# Mutating a nanobody against a Bacillota anti-sigma factor antagonist

Target, an anti-sigma factor antagonist (possibly a single domain): MGLEILKKFDKDDNQWVVSPIGEIDIYTSDEFKNMLLQLVEEEGTDITIVGDSLEYIDSTGLGVLISILKKLKESNNTITITNIKPSIKKLLELTSLDKVFIIKE

Starting nanobody, numbered sequentially rather than by an antibody scheme: QVQLQESGGGLVQAGGSLRLSCAASGSLSSDKSMGWYRQAPGKQRELVAHSNSRGEPYYADSVKGRFTISRDNAKNTVYLQMNSLKPEDTAVYYCNAIDNSDRYDSKDYWGQGTQVTVSS

Predicted structure:
């Protein structure tokens, strides 16, 4: 399965805006993790994940987000997730990760 | 400066086929990702298919098995073969190209769109 990732550093809000395209699963999760780690190394700021084109995420992808969040919390930063499909929002609710990440519509 | 030009849209009966093309002009490298989005009236633009910089395809669930994305890097062109078309495939189809070479900002480019209409 393919994954492409759009990234932008928002200077006004001092944050990364990251838009995954496609699926985050066992086949693509390492690519996703490596990209996010590189962004954190460049600027250790908040990250907003824009889910407009995120079609699927499983436990391996959620695990990546959790590991990045742990690193971001060392500098009082967090992850916001926006515009995700109802199925992904339900997955976050069932796993209680909706209480860990900031979820916006 | 990159410009994308779609072609191949039109009117087709349900069950029919169309082949969309998107030609890139300008400095788009062969290692950029390219793909297709669509937007029906009153709906949000949605991903249809994308070929990442390594040529690996992704398809939305609604088109898997019916649509095939392919590239001709010598012509800087991406294609979408659309088979077994359904009325719900009716939309404006937009070509998209992404360049991730900058460490901070992706650059994305959009075509003007081509109308696909599938009649029952």
């Amino acid at each position: 399965m393919g994954l492409e990732i759009l990234k932008k550093f928002d200077k006004d809000d001092n944050q990364w805006v990251v838009s995954p395209i496609g699926e985050i699963d066992i086949y693509t999760s390492d690519e996703f993790k490596n990209m996010l780690l590189q962004l954190v190394e460049e600027e250790g700021t908040d990250i907003t994940i824009v889910g407009d084109s995120l079609e699927y995420i499983d436990s391996t992808g959620l695990g990546v987000l959790i590991s990045i969040l742990k690193k971001l919390k060392e500098s009082n930063n967090t992850i916001t997730i926006t515009n995700i499909k109802p199925s992904i929002k339900k997955l976050l609710e069932l796993t209680s990760l909706d209480k860990v990440f900031i979820i916006k519509e | 400066q990159v410009q994308l030009q779609e072609s191949g849209g039109g009117l087709v009966q349900a069950g029919g086929s169309l082949r969309l093309s998107c030609a890139a002009s300008g400095s788009l490298s062969s290692d950029k990702s390219m793909g297709w989005y669509r937007q029906a009236p009153g709906k949000q633009r949605e991903l249809v298919a994308h070929s990442n910089s390594r040529g690996e395809p992704y398809y939305a669930d609604s088109v898997k098995g019916r649509f095939t994305i392919s590239r001709d890097n010598a012509k800087n062109t991406v294609y979408l073969q659309m088979n077994s078309l359904k009325p719900e495939d009716t939309a404006v189809y937009y070509c998209n190209a992404i360049d991730n070479s900058d460490r901070y900002d992706s650059k994305d480019y959009w075509g003007q769109g081509t109308q696909v209409t599938v009649s029952s």

Every structure and every verdict on binding here came from computation, not measurement.

## Asn52Tyr

Asn52Tyr in CDR2 underperformed the starting design in silico and was dropped. Asparagine had only grazed target Gly2, Leu3 and Glu4, whereas tyrosine lay against them and hydrogen-bonded to the backbone of target Gly2 and Ile21. These added contacts did not explain the decline.

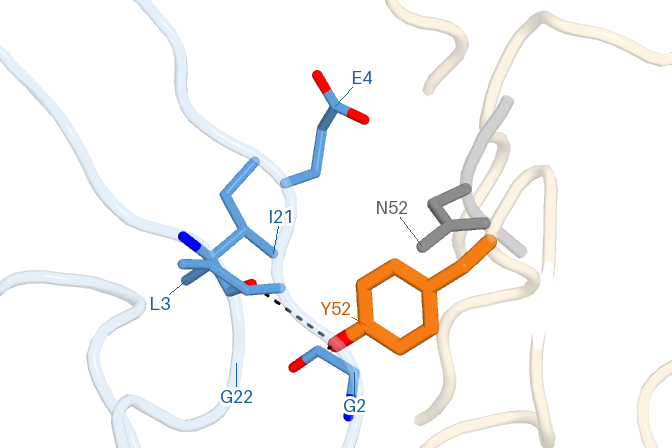
Asn52Tyr near target Gly2, Leu3, Glu4 and Ile21, with the old side chain gray, the new one orange and target residues blue. In every panel, a dashed line is a polar contact in that particular model; the discussion ignores those that don't recur across predictions.

## Asp31Asn, Tyr58Glu and Asp105Val

With Asp31Asn, Tyr58Glu and Asp105Val, computed binding fell steeply, and no reliable pose emerged. Binder Asp31 had lacked steady contacts, while Asp105 had hydrogen-bonded to the backbone of target Phe9. Tyr58 had rested against target Gly2, Gly22, Glu23 and Glu55, where another acid might be repelled. No mutation could be blamed individually, and none was kept.

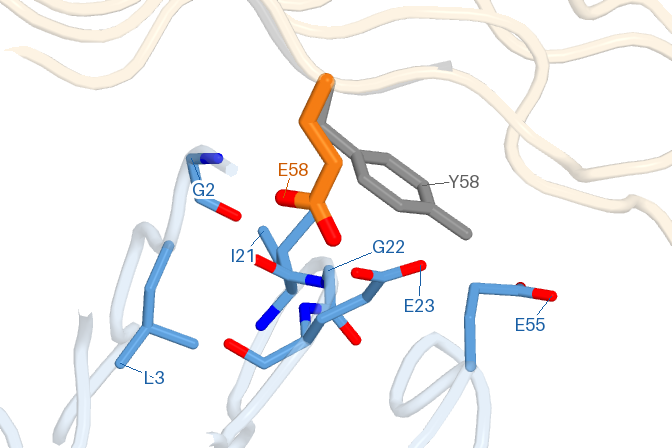
Tyr58Glu overlaid on the baseline pose, near target Gly2, Gly22, Glu23 and Glu55.

## Pro57His

The predicted effect of Pro57His was neutral, so proline stayed. Both residues merely brushed target Met1 and Gly2, suggesting that this CDR2 side chain contributed little.

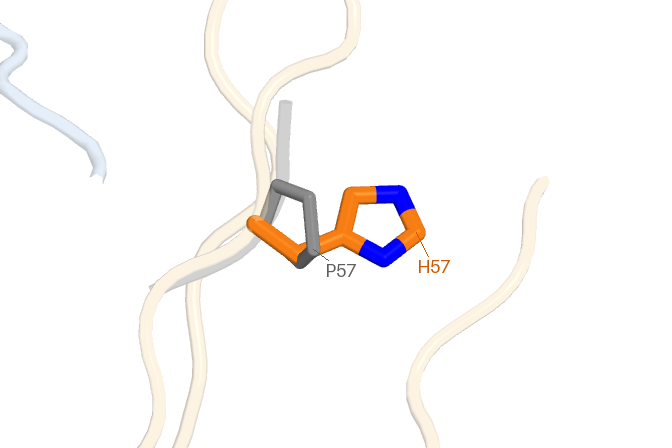
Pro57His, with no target residue close enough to draw.

## Tyr58Phe

Tyr58Phe was expected to help, and it became the baseline. The CDR2 ring still touched target Gly2, Gly22, Glu23 and Glu55, so the contacts offered no explanation. Perhaps the hydroxyl had been costly to shield from water without a steady hydrogen-bond partner.

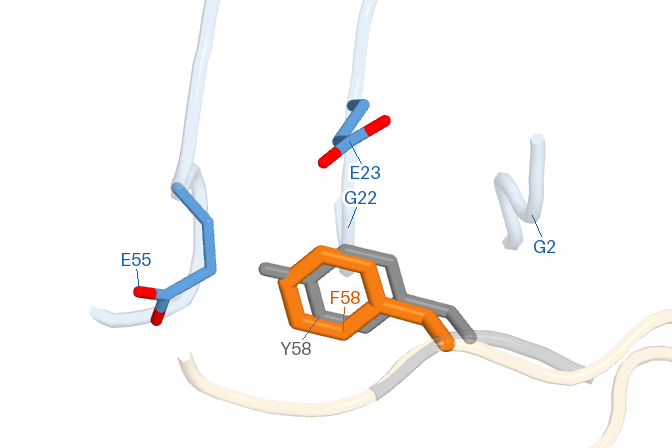
Tyr58Phe beside target Gly2, Gly22, Glu23 and Glu55.

## Asn52Ser

Asn52Ser left computed binding about level and was not adopted. In this baseline, asparagine hydrogen-bonded to the backbone of target Leu3; the shorter serine only skimmed target Leu3 and Glu4. Binder Ser53 gained hydrogen bonds to target Glu4, while binder Phe58 traded target Glu23 and Glu55 for Leu3. Gains and losses may have cancelled.

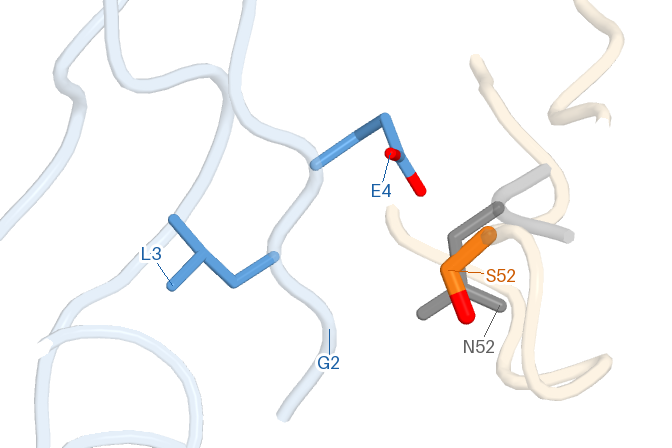
Asn52Ser near target Gly2, Leu3 and Glu4.

## Arg54Pro

In silico, Arg54Pro performed much like the baseline, which stood. The CDR2 arginine's salt bridge to target Glu31 disappeared, and proline made no lasting contact. That bridge therefore seemed dispensable, as charge pairs can be when water competes for both partners.

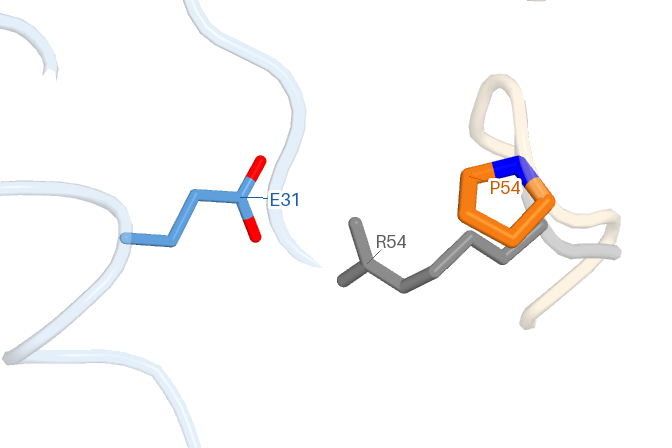
Arg54Pro and target Glu31.

## Ser33Glu, Arg54Ser and Arg103Lys

Together, Ser33Glu, Arg54Ser and Arg103Lys were expected to hurt badly; the candidate had no dependable pose and was discarded. Binder Ser33 in CDR1 had touched target Glu4, so glutamate risked charge repulsion. Binder Arg54 and Arg103 had formed salt bridges with target Glu31 and Glu42, respectively. The first bridge had already appeared expendable, casting suspicion on the other two mutations without separating them.

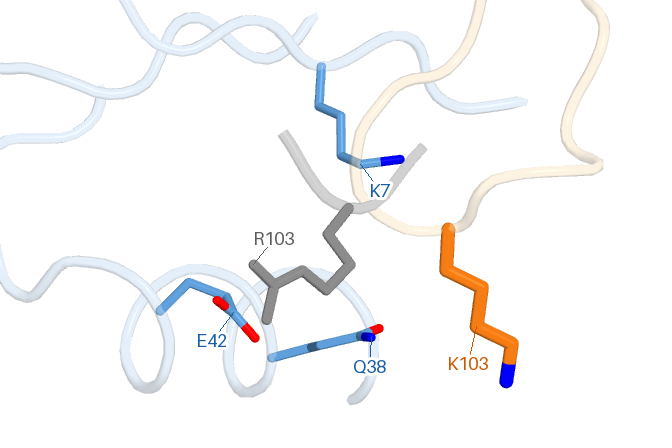
Arg103Lys overlaid on the baseline pose, near target Lys7, Gln38 and Glu42.

## Asp105Phe, Ser106Pro and Asp108Trp

The CDR3 combination Asp105Phe, Ser106Pro and Asp108Trp had a strongly negative predicted effect and was rejected, with no trustworthy pose. Binder Asp105 and Ser106 had hydrogen-bonded along the target strand from Lys7 to Phe9, and binder Asp108 had formed a salt bridge with target Lys8. The nonpolar replacements probably disrupted this network, though their individual shares were unclear.

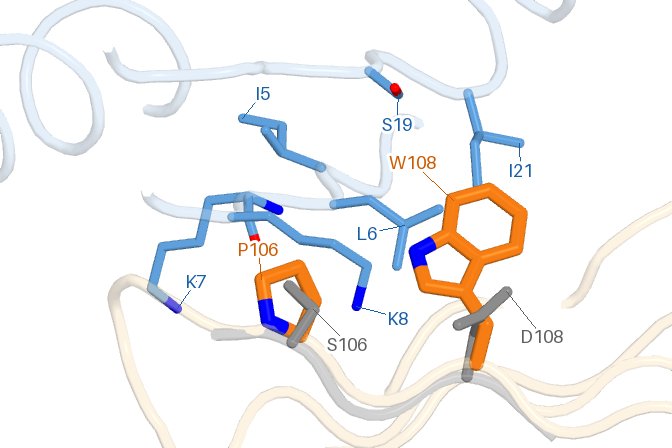
Ser106Pro and Asp108Trp overlaid on the baseline pose, near target Leu6, Lys7 and Lys8.

## Tyr104Ile

Computed binding hardly moved with Tyr104Ile, and tyrosine was retained. This CDR3 residue had contacted target Phe9, Trp16 and Glu43, hydrogen-bonding to the last. Isoleucine instead nestled against target Trp16, Leu39 and Glu42, while neighboring hydrogen bonds rearranged. Hydrophobic contact apparently could stand in for the ring and its hydroxyl.

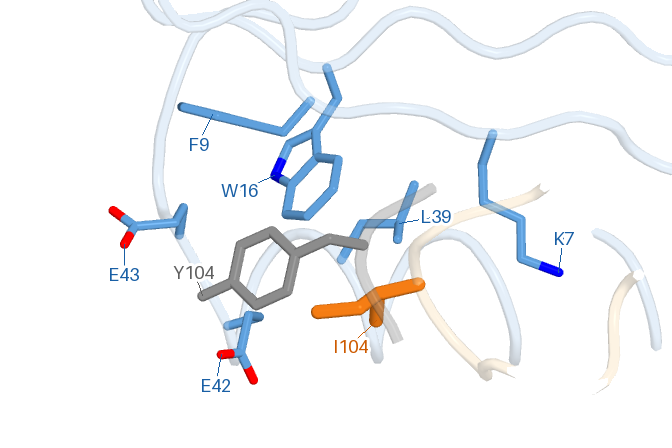
Tyr104Ile among target Phe9, Trp16, Leu39, Glu42 and Glu43.

## Phe58Met, Tyr104Arg and Ser106Glu

A candidate carrying Phe58Met, Tyr104Arg and Ser106Glu severely underperformed in silico, could not be placed reliably, and was set aside. It removed the rings beside target Gly22 and Trp16, and put a longer, charged side chain where serine had bonded to the backbone of target Lys7. Any of these could have contributed.

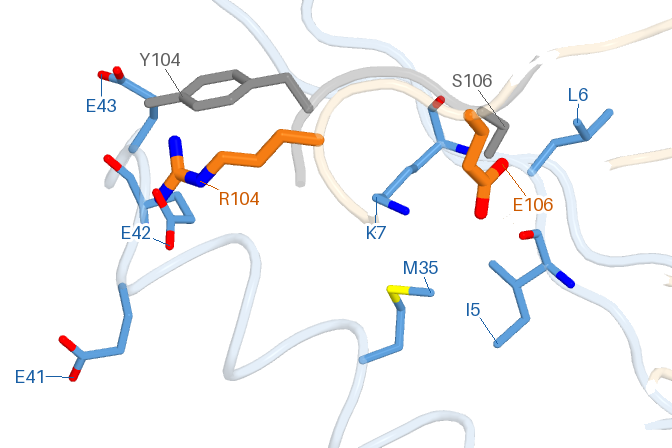
Ser106Glu and Tyr104Arg overlaid on the baseline pose, near target Leu6, Lys7, Glu42 and Glu43.

## Ser53Asn

Ser53Asn in the binder's CDR2 was expected to make little difference and was not kept. Either side chain only grazed target Glu4, and contacts elsewhere showed both gains and losses, consistent with a tolerant position.

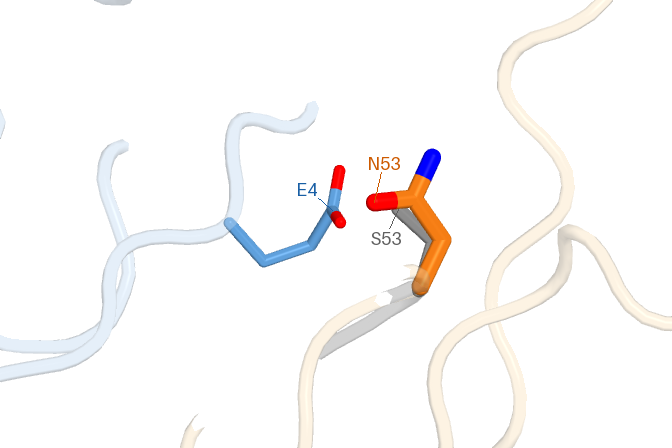
Binder Ser53Asn beside target Glu4.

## Ser106Lys

Ser106Lys alone sent computed binding sharply down, leaving no credible pose, so serine stayed. It had sat against target Leu6, with its backbone bonded to target Lys7 and Lys8 and its hydroxyl to the Lys7 backbone. A long lysine probably could not fit so close to the strand.

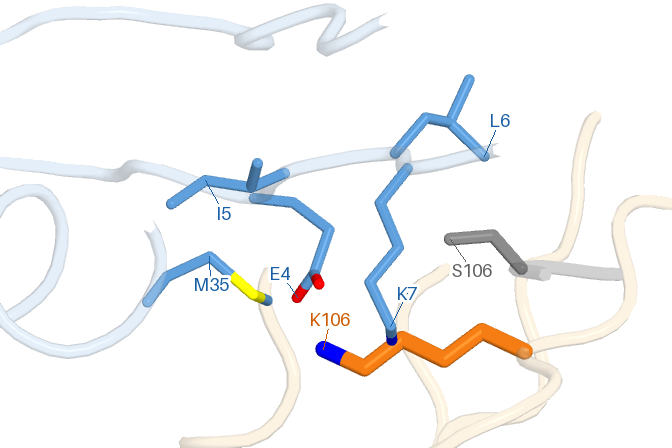
Ser106Lys overlaid on the baseline pose, near target Ile5, Leu6, Lys7 and Met35.

## Ser106Leu

The predicted effect of Ser106Leu was also strongly negative, and this candidate, likewise lacking a reliable pose, was dropped. Leucine is uncharged and might have suited target Leu6. Its failure suggested that added bulk or the missing hydroxyl mattered more than charge.

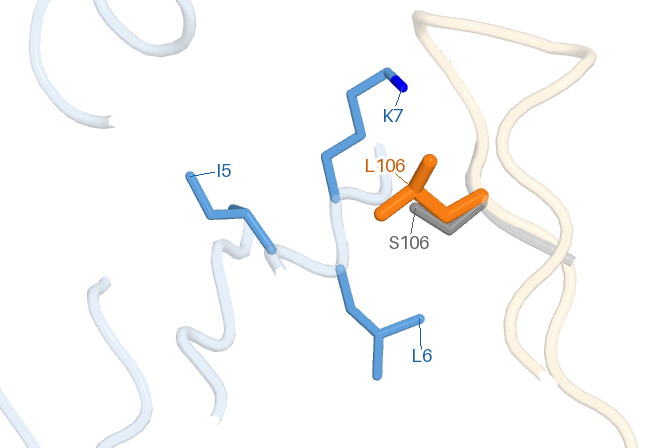
Ser106Leu overlaid on the baseline pose, near target Ile5, Leu6 and Lys7.

## Asn100Trp

Asn100Trp was expected to hurt greatly and was discarded without a convincing pose. The CDR3 asparagine had hydrogen-bonded to target Glu4 and the backbone of target Ile5. A bulky indole probably could neither reproduce those bonds nor fit the same space.

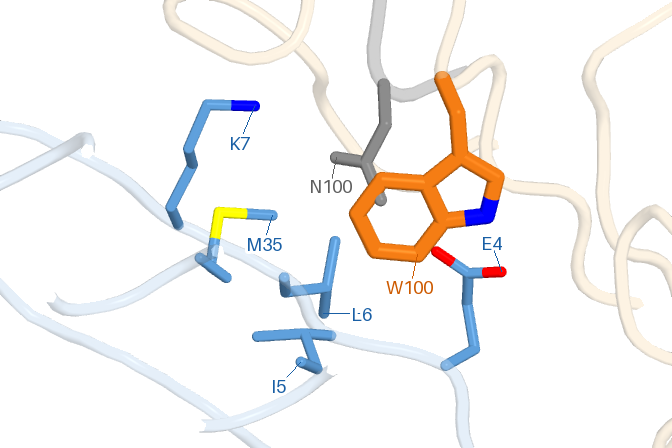
Asn100Trp overlaid on the baseline pose, near target Glu4, Ile5, Leu6 and Lys7.

## Asp102Leu

Computed binding went down with Asp102Leu, leaving the baseline unchanged. The backbone hydrogen bond from this CDR3 position to target Lys7 faded to a glancing contact. Binder Tyr104 gained a backbone bond to that lysine but lost target Phe9 and Glu43. Leucine may have altered the loop's shape, an indirect way for a side chain to matter.

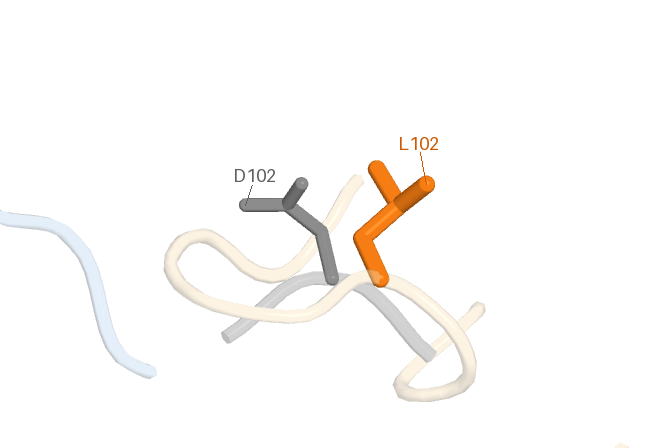
Asp102Leu, with no target residue near enough to draw.

## Asn52Ser, Phe58Ile and Asp102Ser

Combining Asn52Ser, Phe58Ile and Asp102Ser outperformed the baseline in silico, and all three were carried forward. Binder Ser52 gave up the hydrogen bond to target Leu3, while Ser102 preserved the backbone bond to target Lys7. Binder Ile58 kept target Gly2 and Gly22 but exchanged Glu23 and Glu55 for Leu3 and Ile21, more natural partners for a hydrocarbon side chain.

In the binder's framework, Asp61 gained a salt bridge to target Lys85, although it also approached the like-charged target Glu55. Asn52Ser had been neutral alone, but the gain could not be assigned to any one mutation.

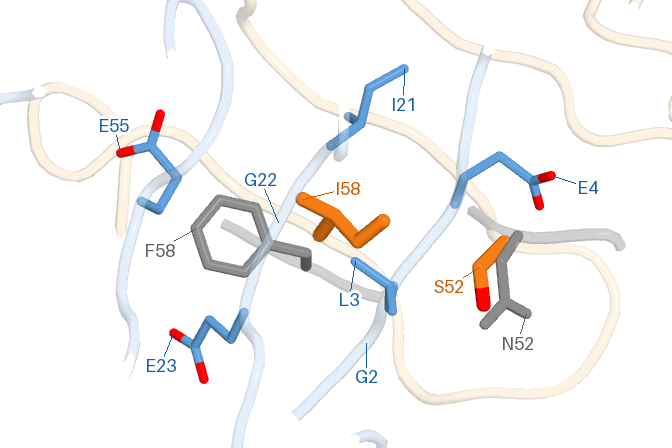
Phe58Ile and Asn52Ser near target Gly2, Leu3, Glu4, Ile21 and Gly22.

## Glu56Ile

Glu56Ile had a positive predicted effect and joined the baseline. Contact at this CDR2 position shifted from target Met1 to Gly2, while binder Arg103 lost a backbone bond to target Gln38. Isoleucine plausibly extended the nonpolar surface beside binder Ile58 and removed a negative charge near an acidic target.

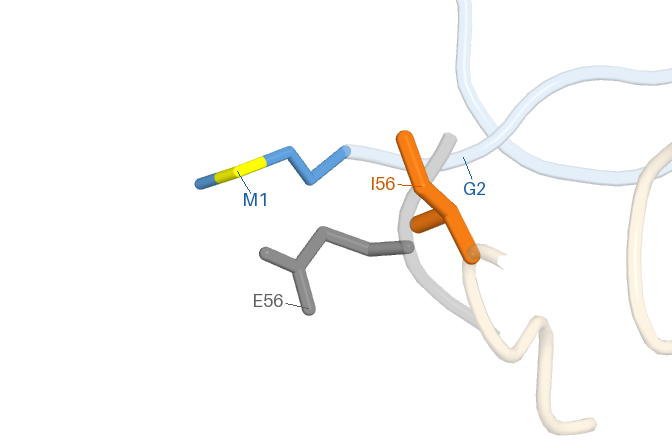
Glu56Ile beside target Met1 and Gly2.

## Ile56Glu, Ser102Asp and Asp105Val

With Ile56Glu, Ser102Asp and Asp105Val, computed binding dropped a long way, and the baseline was retained. The restored Glu56 scarcely reached target Gly2, while Asp102 kept its backbone bond to target Lys7. Binder Val105 still touched target Lys8 but lost the hydrogen bond to the backbone of target Phe9, and binder Tyr104 and Ser106 shed contacts too. Undoing the gain at 56 probably contributed, so valine's own cost remained uncertain.

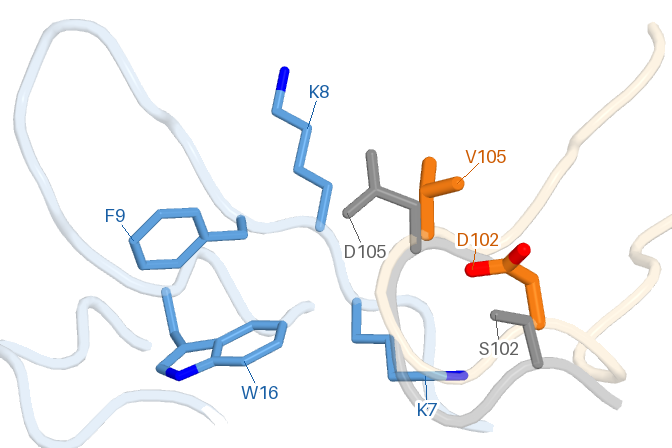
Asp105Val and Ser102Asp near target Lys7, Lys8, Phe9 and Trp16.

## Ser106Pro

On its own, Ser106Pro fell far short of the baseline in silico, gave no reliable pose, and was rejected. Proline lacks both the hydroxyl and the backbone NH that serine could offer target Lys7. As with lysine and leucine, the likely problem was disrupted pairing with the target strand.

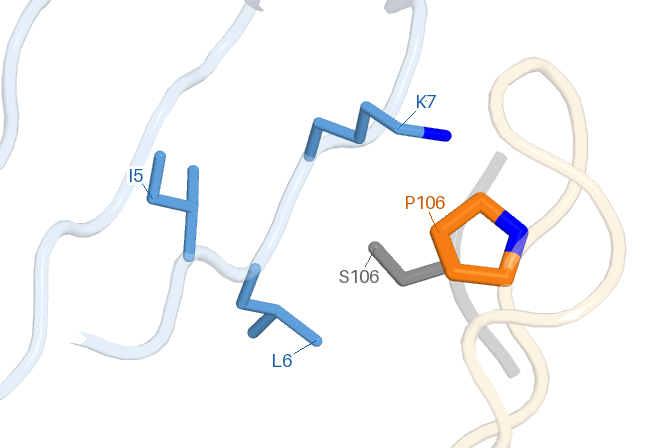
Ser106Pro overlaid on the baseline pose, near target Ile5, Leu6 and Lys7.

## The resulting design

The best design carried Asn52Ser, Glu56Ile, Tyr58Ile and Asp102Ser. Its computed binding was far above that of the start, and its interface was modelled with confidence.

Final sequence: QVQLQESGGGLVQAGGSLRLSCAASGSLSSDKSMGWYRQAPGKQRELVAHSSSRGIPIYADSVKGRFTISRDNAKNTVYLQMNSLKPEDTAVYYCNAIDNSSRYDSKDYWGQGTQVTVSS

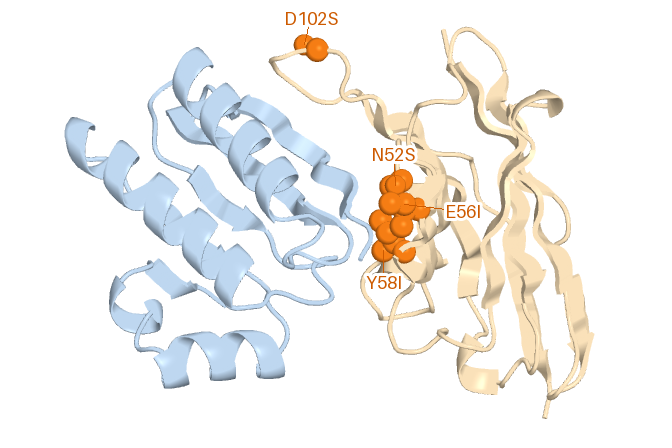
The final complex, with the target pale blue, the binder pale orange and the side chains that differ from the start as orange spheres.

## What this target wants from a binder

The predictions favored a CDR3 hydrogen-bonded closely along the target strand from Glu4 to Phe9. Small polar side chains suited this job: Ser106 above all, Asn100, and serine or aspartate at 102. Binder Asp105 and Asp108 reached target Phe9 and Lys8, and Arg103 paired with target Glu42, but these were only changed in combinations. Binder position 104 accepted tyrosine or isoleucine against target Trp16.

In CDR2, the predictions favored nonpolar side chains at 56 and 58, facing the patch around target Gly2, Leu3 and Ile21, and a small residue at 52. Binder positions 53, 54 and 57 tolerated the single mutations tried.

The changes to avoid, on these predictions, were bulk or proline at binder position 106, tryptophan at 100, leucine at 102 and tyrosine at 52. Adding acids beside the target's glutamates also looked risky, though that evidence came only from combined mutations.